# Side-chain substitutions in a minibinder directed at 5-carboxymethyl-2-hydroxymuconate isomerase

The starting design was an 89-residue helical minibinder, modelled with its first and third helices against the loops and helices of 5-carboxymethyl-2-hydroxymuconate isomerase from Flavobacterium. Every structure and binding outcome described here was computed, and none was measured.

Target sequence: MPNFIIECSENVLRLKSADDIMQEVFNSALSTDLFTAPEIKVRINPFSHYNNGNTLSDFIHVFGYIMEGRNEEQKNNLSKAIVTKLNTILPEVKSISMNIDDFQKAGYFNCKMI

Starting binder sequence: NREEEEARAREAAFNYARWLYRRELRRRTGGDEVTPRENAALLAVGLRFLGEKLAEDGSEDSDEIRAWFNRNEKRVERAVLREVRRRGQ

The two are predicted to dock like this:
């Protein structure tokens, strides 16, 4: 159940709409062949207050939380696909990054498992 | 529901076969575009190995399918390359 949480400076949403950004992240994650479409969740949080290396320059960071079991090559494909897409559609933003954290299956539960 | 779970299981297996083939394409050509004929081969191989996995433990959980495929990666990759080559003849 991958969750992609996009954090960005508020100005990024004036450059490209929240819906468009979320859709491109969704499409990029889907393109990796690591997930099925119904599994992918994407959301975005803009920040009006931040410090980016002691500046107010724009940024985007994506937190990827995915179920354990994918290998390092698969994770690299994922972060590379998403960051590359964001760099392409938002070339004005010079600070674009992503990390991926696994969550353990043992601690995971959802309502379909009831 | 059960139908949705079965559909996701088949999709997970297909996606794994496709991931392997696209990795090979990138190594050989620098691109990773897959043709409809190649996708048909990838689906066939994915479903064959899914059948093998389900015969072992019966679980259609997508994460367990991916873990099983990871443990059998070399076998799946060889089958993928063979099937794509066979259908391209």
């Amino acid at each position: 159940m991958p969750n992609f949480i996009i954090e960005c400076s508020e100005n990024v949403l004036r450059l490209k709409s929240a819906d468009d950004i979320m859709q491109e992240v969704f499409n990029s994650a889907l393109s990796t062949d690591l997930f099925t479409a119904p599994e992918i969740k994407v959301r975005i949080n803009p920040f009006s207050h931040y410090n980016n290396g002691n500046t107010l320059s724009d940024f985007i960071h994506v937190f990827g939380y995915i179920m354990e079991g994918r290998n390092e090559e698969q994770k690299n494909n994922l972060s590379k696909a998403i960051v590359t897409k964001l760099n392409t559609i938002l070339p004005e933003v010079k600070s674009i990054s992503m990390n991926i954290d696994d969550f353990q299956k043992a601690g995971y539960f959802n309502c379909k498992m009831i | 529901n059960r139908e949705e779970e079965e559909a996701r299981a088949r999709e997970a297996a297909f996606n794994y076969a496709r991931w392997l083939y696209r990795r090979e394409l990138r190594r050989r050509t620098g691109g990773d575009e897959v043709t409809p004929r190649e996708n048909a081969a990838l689906l066939a191989v994915g479903l064959r190995f899914l059948g093998e996995k389900l015969a072992e433990d019966g679980s259609e959980d997508s994460d367990e399918i991916r873990a099983w495929f990871n443990r059998n990666e070399k076998r799946v990759e060889r089958a993928v390359l063979r099937e794509v080559r066979r259908r391209g003849q």

From the binder's first helix, N15, R18 and R22 gathered around target D33, while W19 and R23 lay against target E73. From the third helix, D63 paired with target R70, and E64 joined the binder's loop residue D61 in pairing with target K105. Each mutant was made from, and compared with, the best design so far, termed the incumbent.

1. The first mutant combined R18->E in the first helix with D61->N in the loop before the third. R18 had formed a salt bridge with target D33, and D61 one with target K105. Predicted binding fell sharply relative to the incumbent, and the mutant could not be placed reliably on the target. A glutamate facing D33 would probably be repelled, although the effects of the two substitutions were not separated.

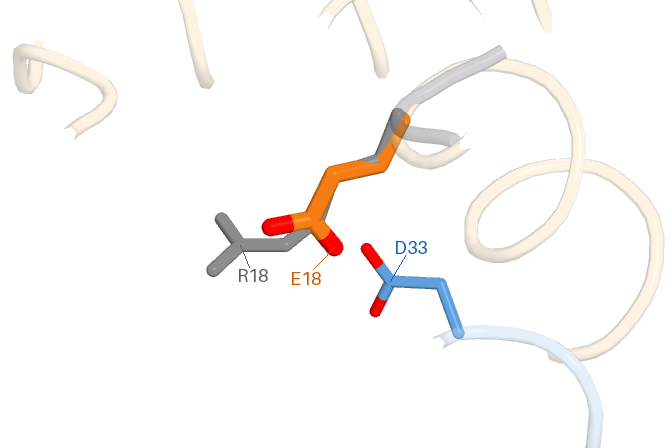
R18->E beside target D33, with the old side chain in gray, the new one in orange and the target in blue. Throughout, dashed lines are the polar contacts of just the one model drawn; only those that persist from model to model count as bonds in the text.

2. R8->Y, in the first helix, was paired with N39->E in the second. R8 had lain near the like charge of target K112, whereas N39 had no persistent partner. Set against the incumbent, this mutant was a stronger predicted binder, and both substitutions were kept. Y8 rested on target P38, and binder N70 gained a hydrogen bond to target Q74; binder E39 made no lasting contact. Exchanging repulsion for ring packing was a plausible cause, though Y8 was not tested alone.

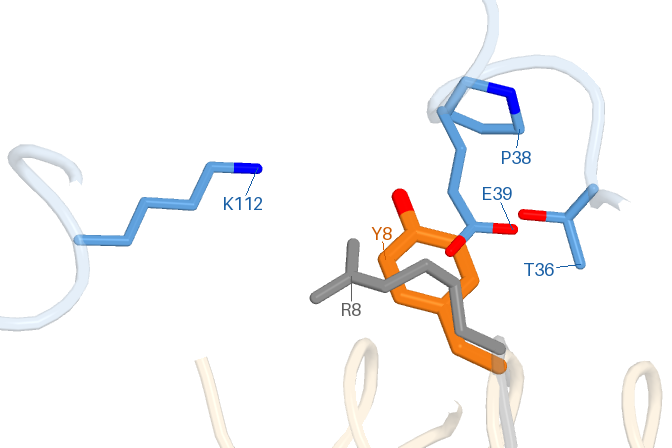
R8->Y with target T36, P38, E39 and K112.

3. R26->E reversed the charge of a first-helix residue that only grazed target N77. The mutant showed much poorer predicted binding and was discarded. E26 found no stable partner, and so faint a lost contact hardly explained the decline. Longer-range repulsion from acidic target residues such as E73 may have contributed.

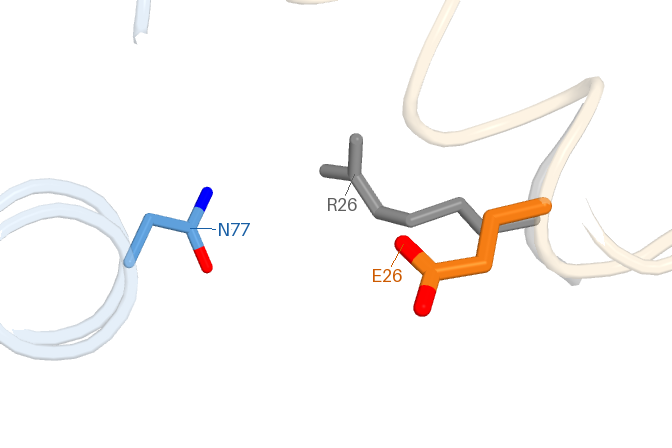
R26->E with target N77.

4. S62->Y replaced a third-helix serine that had no consistent contact with the target. Introducing it improved predicted binding, and the mutant became the incumbent. Y62 lay across target L34, F35 and T36, and T36 also gained packing from binder Y8 and a hydrogen bond from binder E11. Fuller coverage of this loop apparently outweighed the loss of salt bridges from binder E64 and R66 to target K105 and E39, respectively.

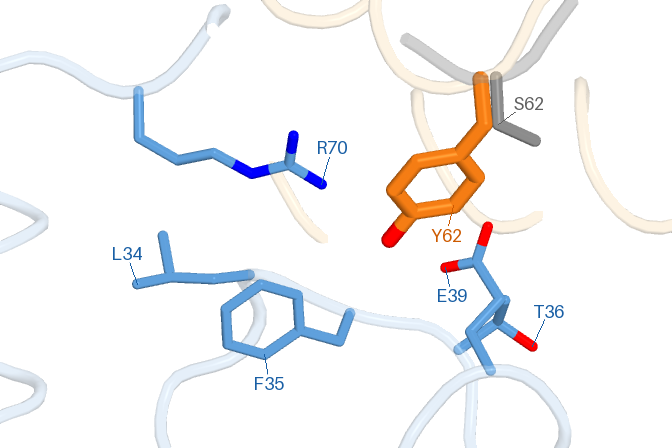
S62->Y with target L34, F35, T36, E39 and R70.

5. E11->Q and Y62->F altered two neighbours of that loop: E11 had hydrogen-bonded to target T36, and Y62 had covered target L34 through T36. With these substitutions the modelled interaction was severely undermined, and neither was kept. Q11 still touched T36 but lacked the hydrogen bond, while F62 moved onto target E39. The hold on the loop seemed to have loosened, although this mutant alone could not show which change was responsible.

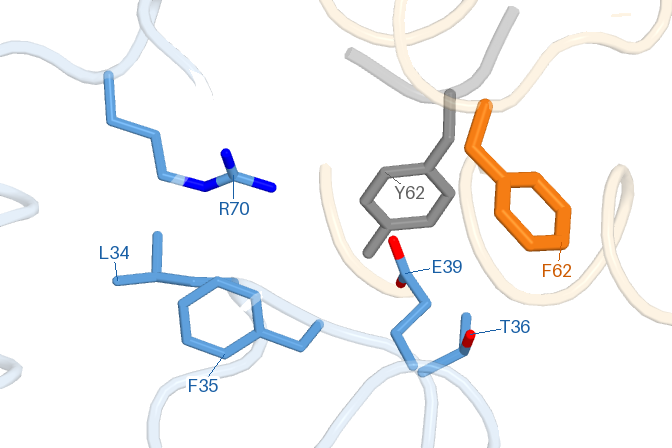
Y62->F with target L34, F35, T36, E39 and R70.

6. R22->Y in the first helix was combined with A67->P in the third. R22 had formed a salt bridge with target D33 and a hydrogen bond to the backbone of target S31, while A67 had only brushed target G69. The computed outcome was strongly negative for binding, and the incumbent stood. No dependable arrangement of the complex emerged. Either the lost charge pair or a proline disrupting the helix could have been the cause.

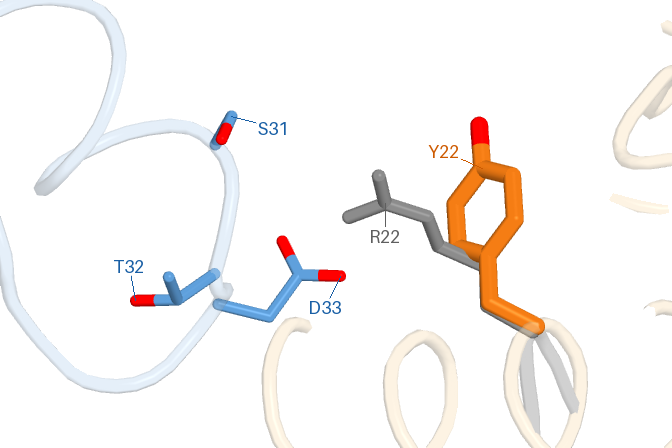
R22->Y with target S31, T32 and D33.

7. R26->S put a small, neutral residue in place of the arginine that skimmed target N77. Predicted binding went down relative to the incumbent, so the arginine stayed. S26 made no sustained contact. The decline was milder than with glutamate in an earlier background, consistent with a preference for positive charge here, although direct contacts offered little explanation.

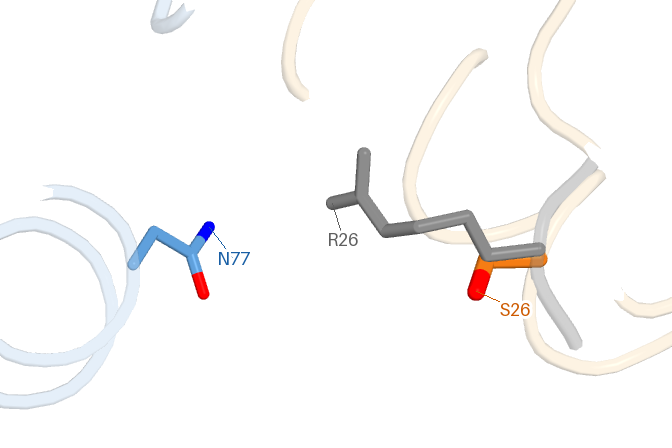
R26->S with target N77.

8. R23->V changed a first-helix arginine that had both lain against target E73 and formed a salt bridge with it. Compared with the incumbent, the mutant was predicted to be a far weaker binder and was dropped. Its position on the target was uncertain. Valine has neither the reach nor the charge to pair with E73, and its lower helix propensity may have added to the cost.

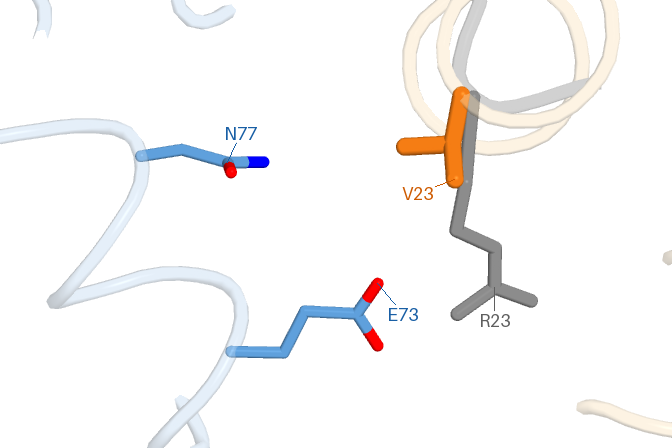
R23->V with target E73 and N77.

9. R18->F exchanged the arginine paired with target D33 for an aromatic ring. The mutant showed far poorer computed binding and was not retained. As with the earlier mutant carrying E18, no trustworthy placement was found. Because this substitution stood alone and added no negative charge, it suggested that losing the arginine was itself costly and that bulk could not replace the salt bridge.

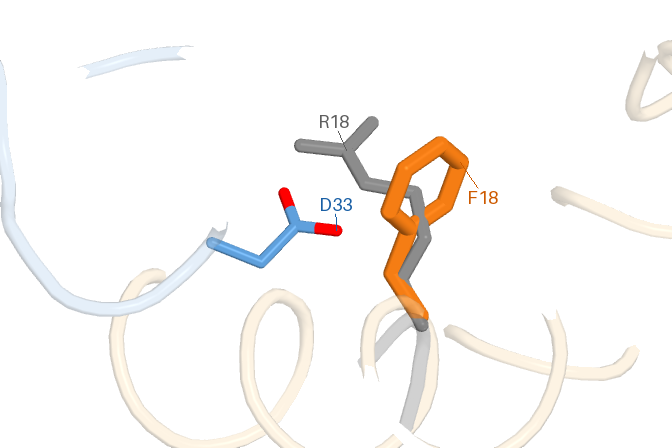
R18->F with target D33.

10. Y62->F, now made alone, removed just the hydroxyl from the ring covering target L34, F35 and T36. Introducing it brought a steep decline in predicted binding, and tyrosine was kept. F62 again shifted to target E39, and binder E11 lost its hydrogen bond to target T36 despite being unchanged. The hydroxyl probably helped to position the ring, though no hydrogen bond of its own was evident. Its removal could have sufficed to explain the fifth mutant.

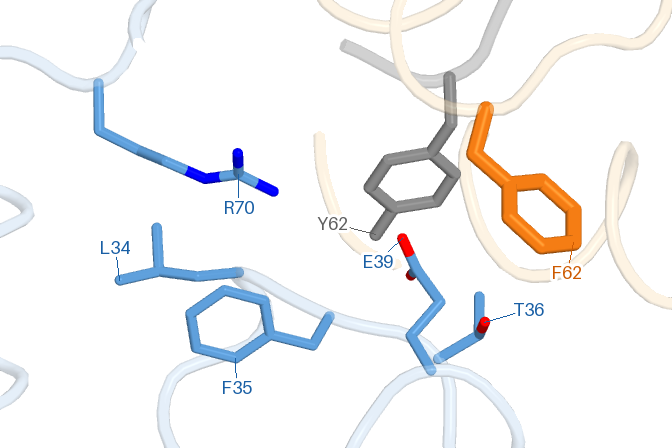
The single substitution Y62->F with target L34, F35, T36, E39 and R70.

11. W19->Q was made together with D61->L. In the first helix W19 had rested on target E73 and Q74, while D61 had paired with target K105. Owing to these substitutions, the predicted interaction was greatly weakened, and the incumbent remained. The complex had no well-defined geometry. Loss of the broad indole surface, of the salt bridge, or of both may have been responsible.

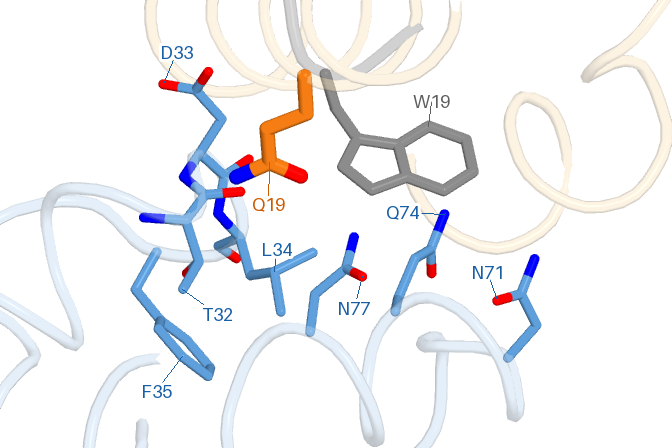
W19->Q with target residues including D33, L34, N71, Q74 and N77.

12. Y16->R replaced a first-helix tyrosine that made only glancing contact with target Q74. The computed effect on binding was strongly unfavourable, and the mutant was set aside. It could not be positioned with any certainty, which the tyrosine's marginal contact did not explain. The ring may instead have supported the binder's own fold or neighbouring side chains.

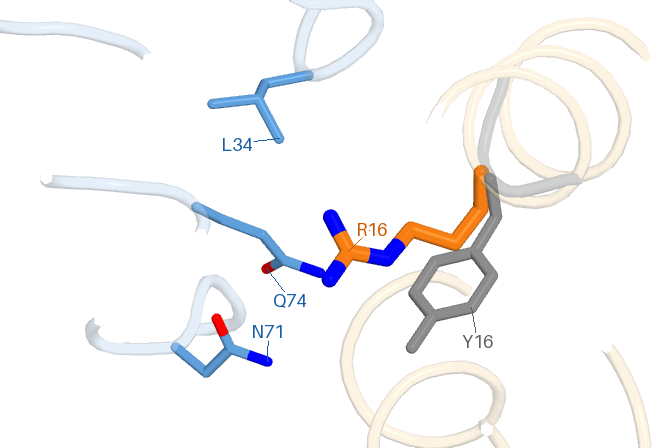
Y16->R with target L34, N71 and Q74.

13. W19->V placed a small hydrophobic residue where tryptophan had met target E73 and Q74. Predicted binding dropped far below that of the incumbent, which was retained. No reliable bound arrangement was obtained. With position 19 changed in isolation, hydrophobicity alone appeared insufficient, and the size and flatness of the indole probably mattered.

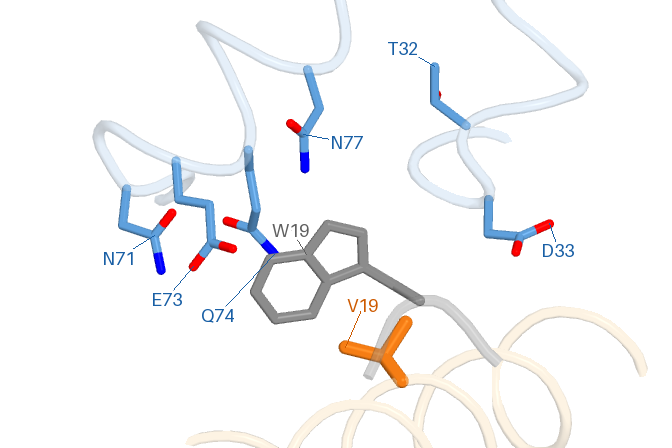
W19->V with target T32, D33, N71, E73, Q74 and N77.

14. Y62->E substituted an acid for the ring spanning target L34 through T36. Set against the incumbent, the mutant was a much weaker predicted binder and was rejected. E62 hydrogen-bonded to target T36 but no longer reached L34 or F35, and it sat against the like-charged target E39. Binder E11 also lost its bond to T36. Repulsion and reduced packing likely outweighed the new hydrogen bond.

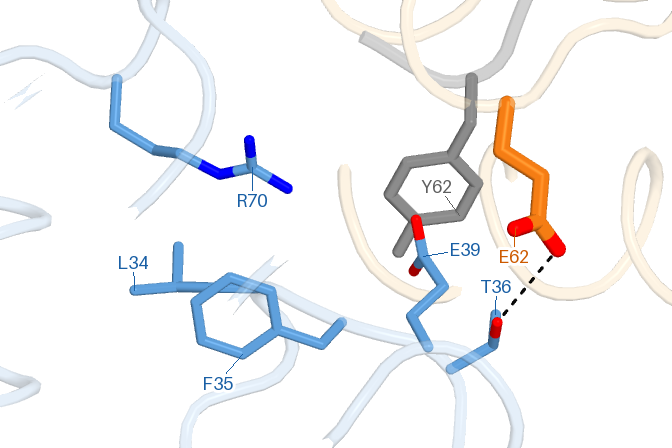
Y62->E with target L34, F35, T36, E39 and R70.

15. R66->Y changed a third-helix arginine that had hydrogen-bonded to the backbone of target D33 and touched target L34, while lying near the positive target R70. The mutant showed better predicted binding and became the incumbent. Y66 preserved both contacts and added packing against target R70 and Q74, and binder A67 settled onto target G69. Tyrosine apparently kept the useful hydrogen bond while replacing repulsion with close packing.

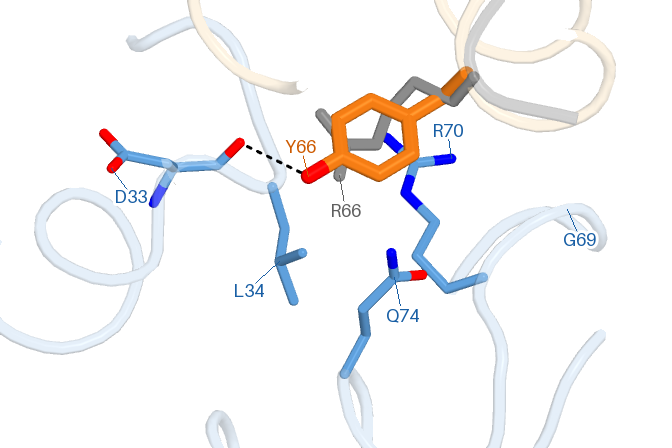
R66->Y with target D33, L34, G69, R70 and Q74.

16. Y8->T and W19->T replaced two first-helix aromatics, the former lying on target T36 and P38 and the latter on target E73 and Q74. Introducing them produced a decline in predicted binding, and neither was carried forward. T8 had no regular contact, and T19 only grazed target T32 and D33. Threonine was probably too short to cover either patch, but the share of each substitution was unresolved.

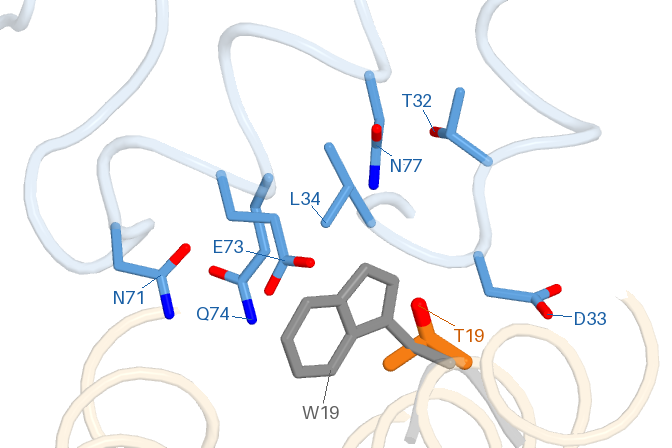
W19->T with target residues including T32, D33, E73 and Q74.

The best design overall was the fifteenth mutant, which carried R8->Y, N39->E, S62->Y and R66->Y. It was predicted to bind far better than the starting design, and its interface was modelled with confidence.

Final binder sequence: NREEEEAYAREAAFNYARWLYRRELRRRTGGDEVTPREEAALLAVGLRFLGEKLAEDGSEDYDEIYAWFNRNEKRVERAVLREVRRRGQ

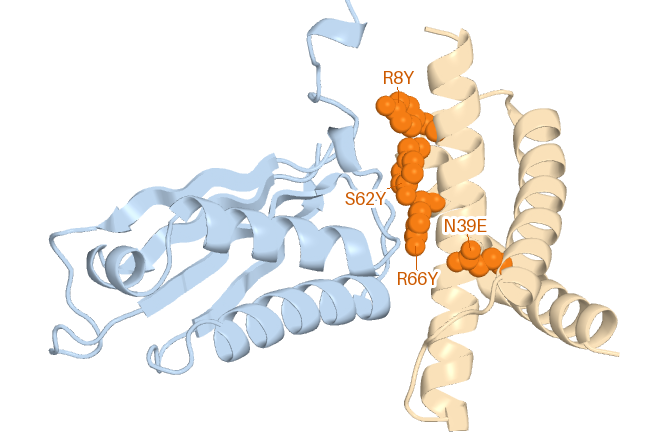
The final complex, with the target in pale blue, the binder in pale orange and the side chains that differ from the start as orange spheres.

Taken together, the predictions favoured a binder that combined charge pairing with aromatic packing. On the first helix they favoured arginine at 18 for target D33, arginine at 23 for target E73, and tryptophan at 19 against target E73 and Q74. On the third they favoured tyrosine at 62, across target L34 to T36, and at 66, between the target's D33 backbone and R70. Binder Y16 and R26 were also worth keeping despite their slight contacts, whereas support for binder Y8, E11, R22 and D61 rested on their contacts and on double mutants. The predictions argued against shrinking the interface aromatics, removing the hydroxyl at 62, stripping the arginines that faced target acids, or placing an acid at binder position 26 or 62.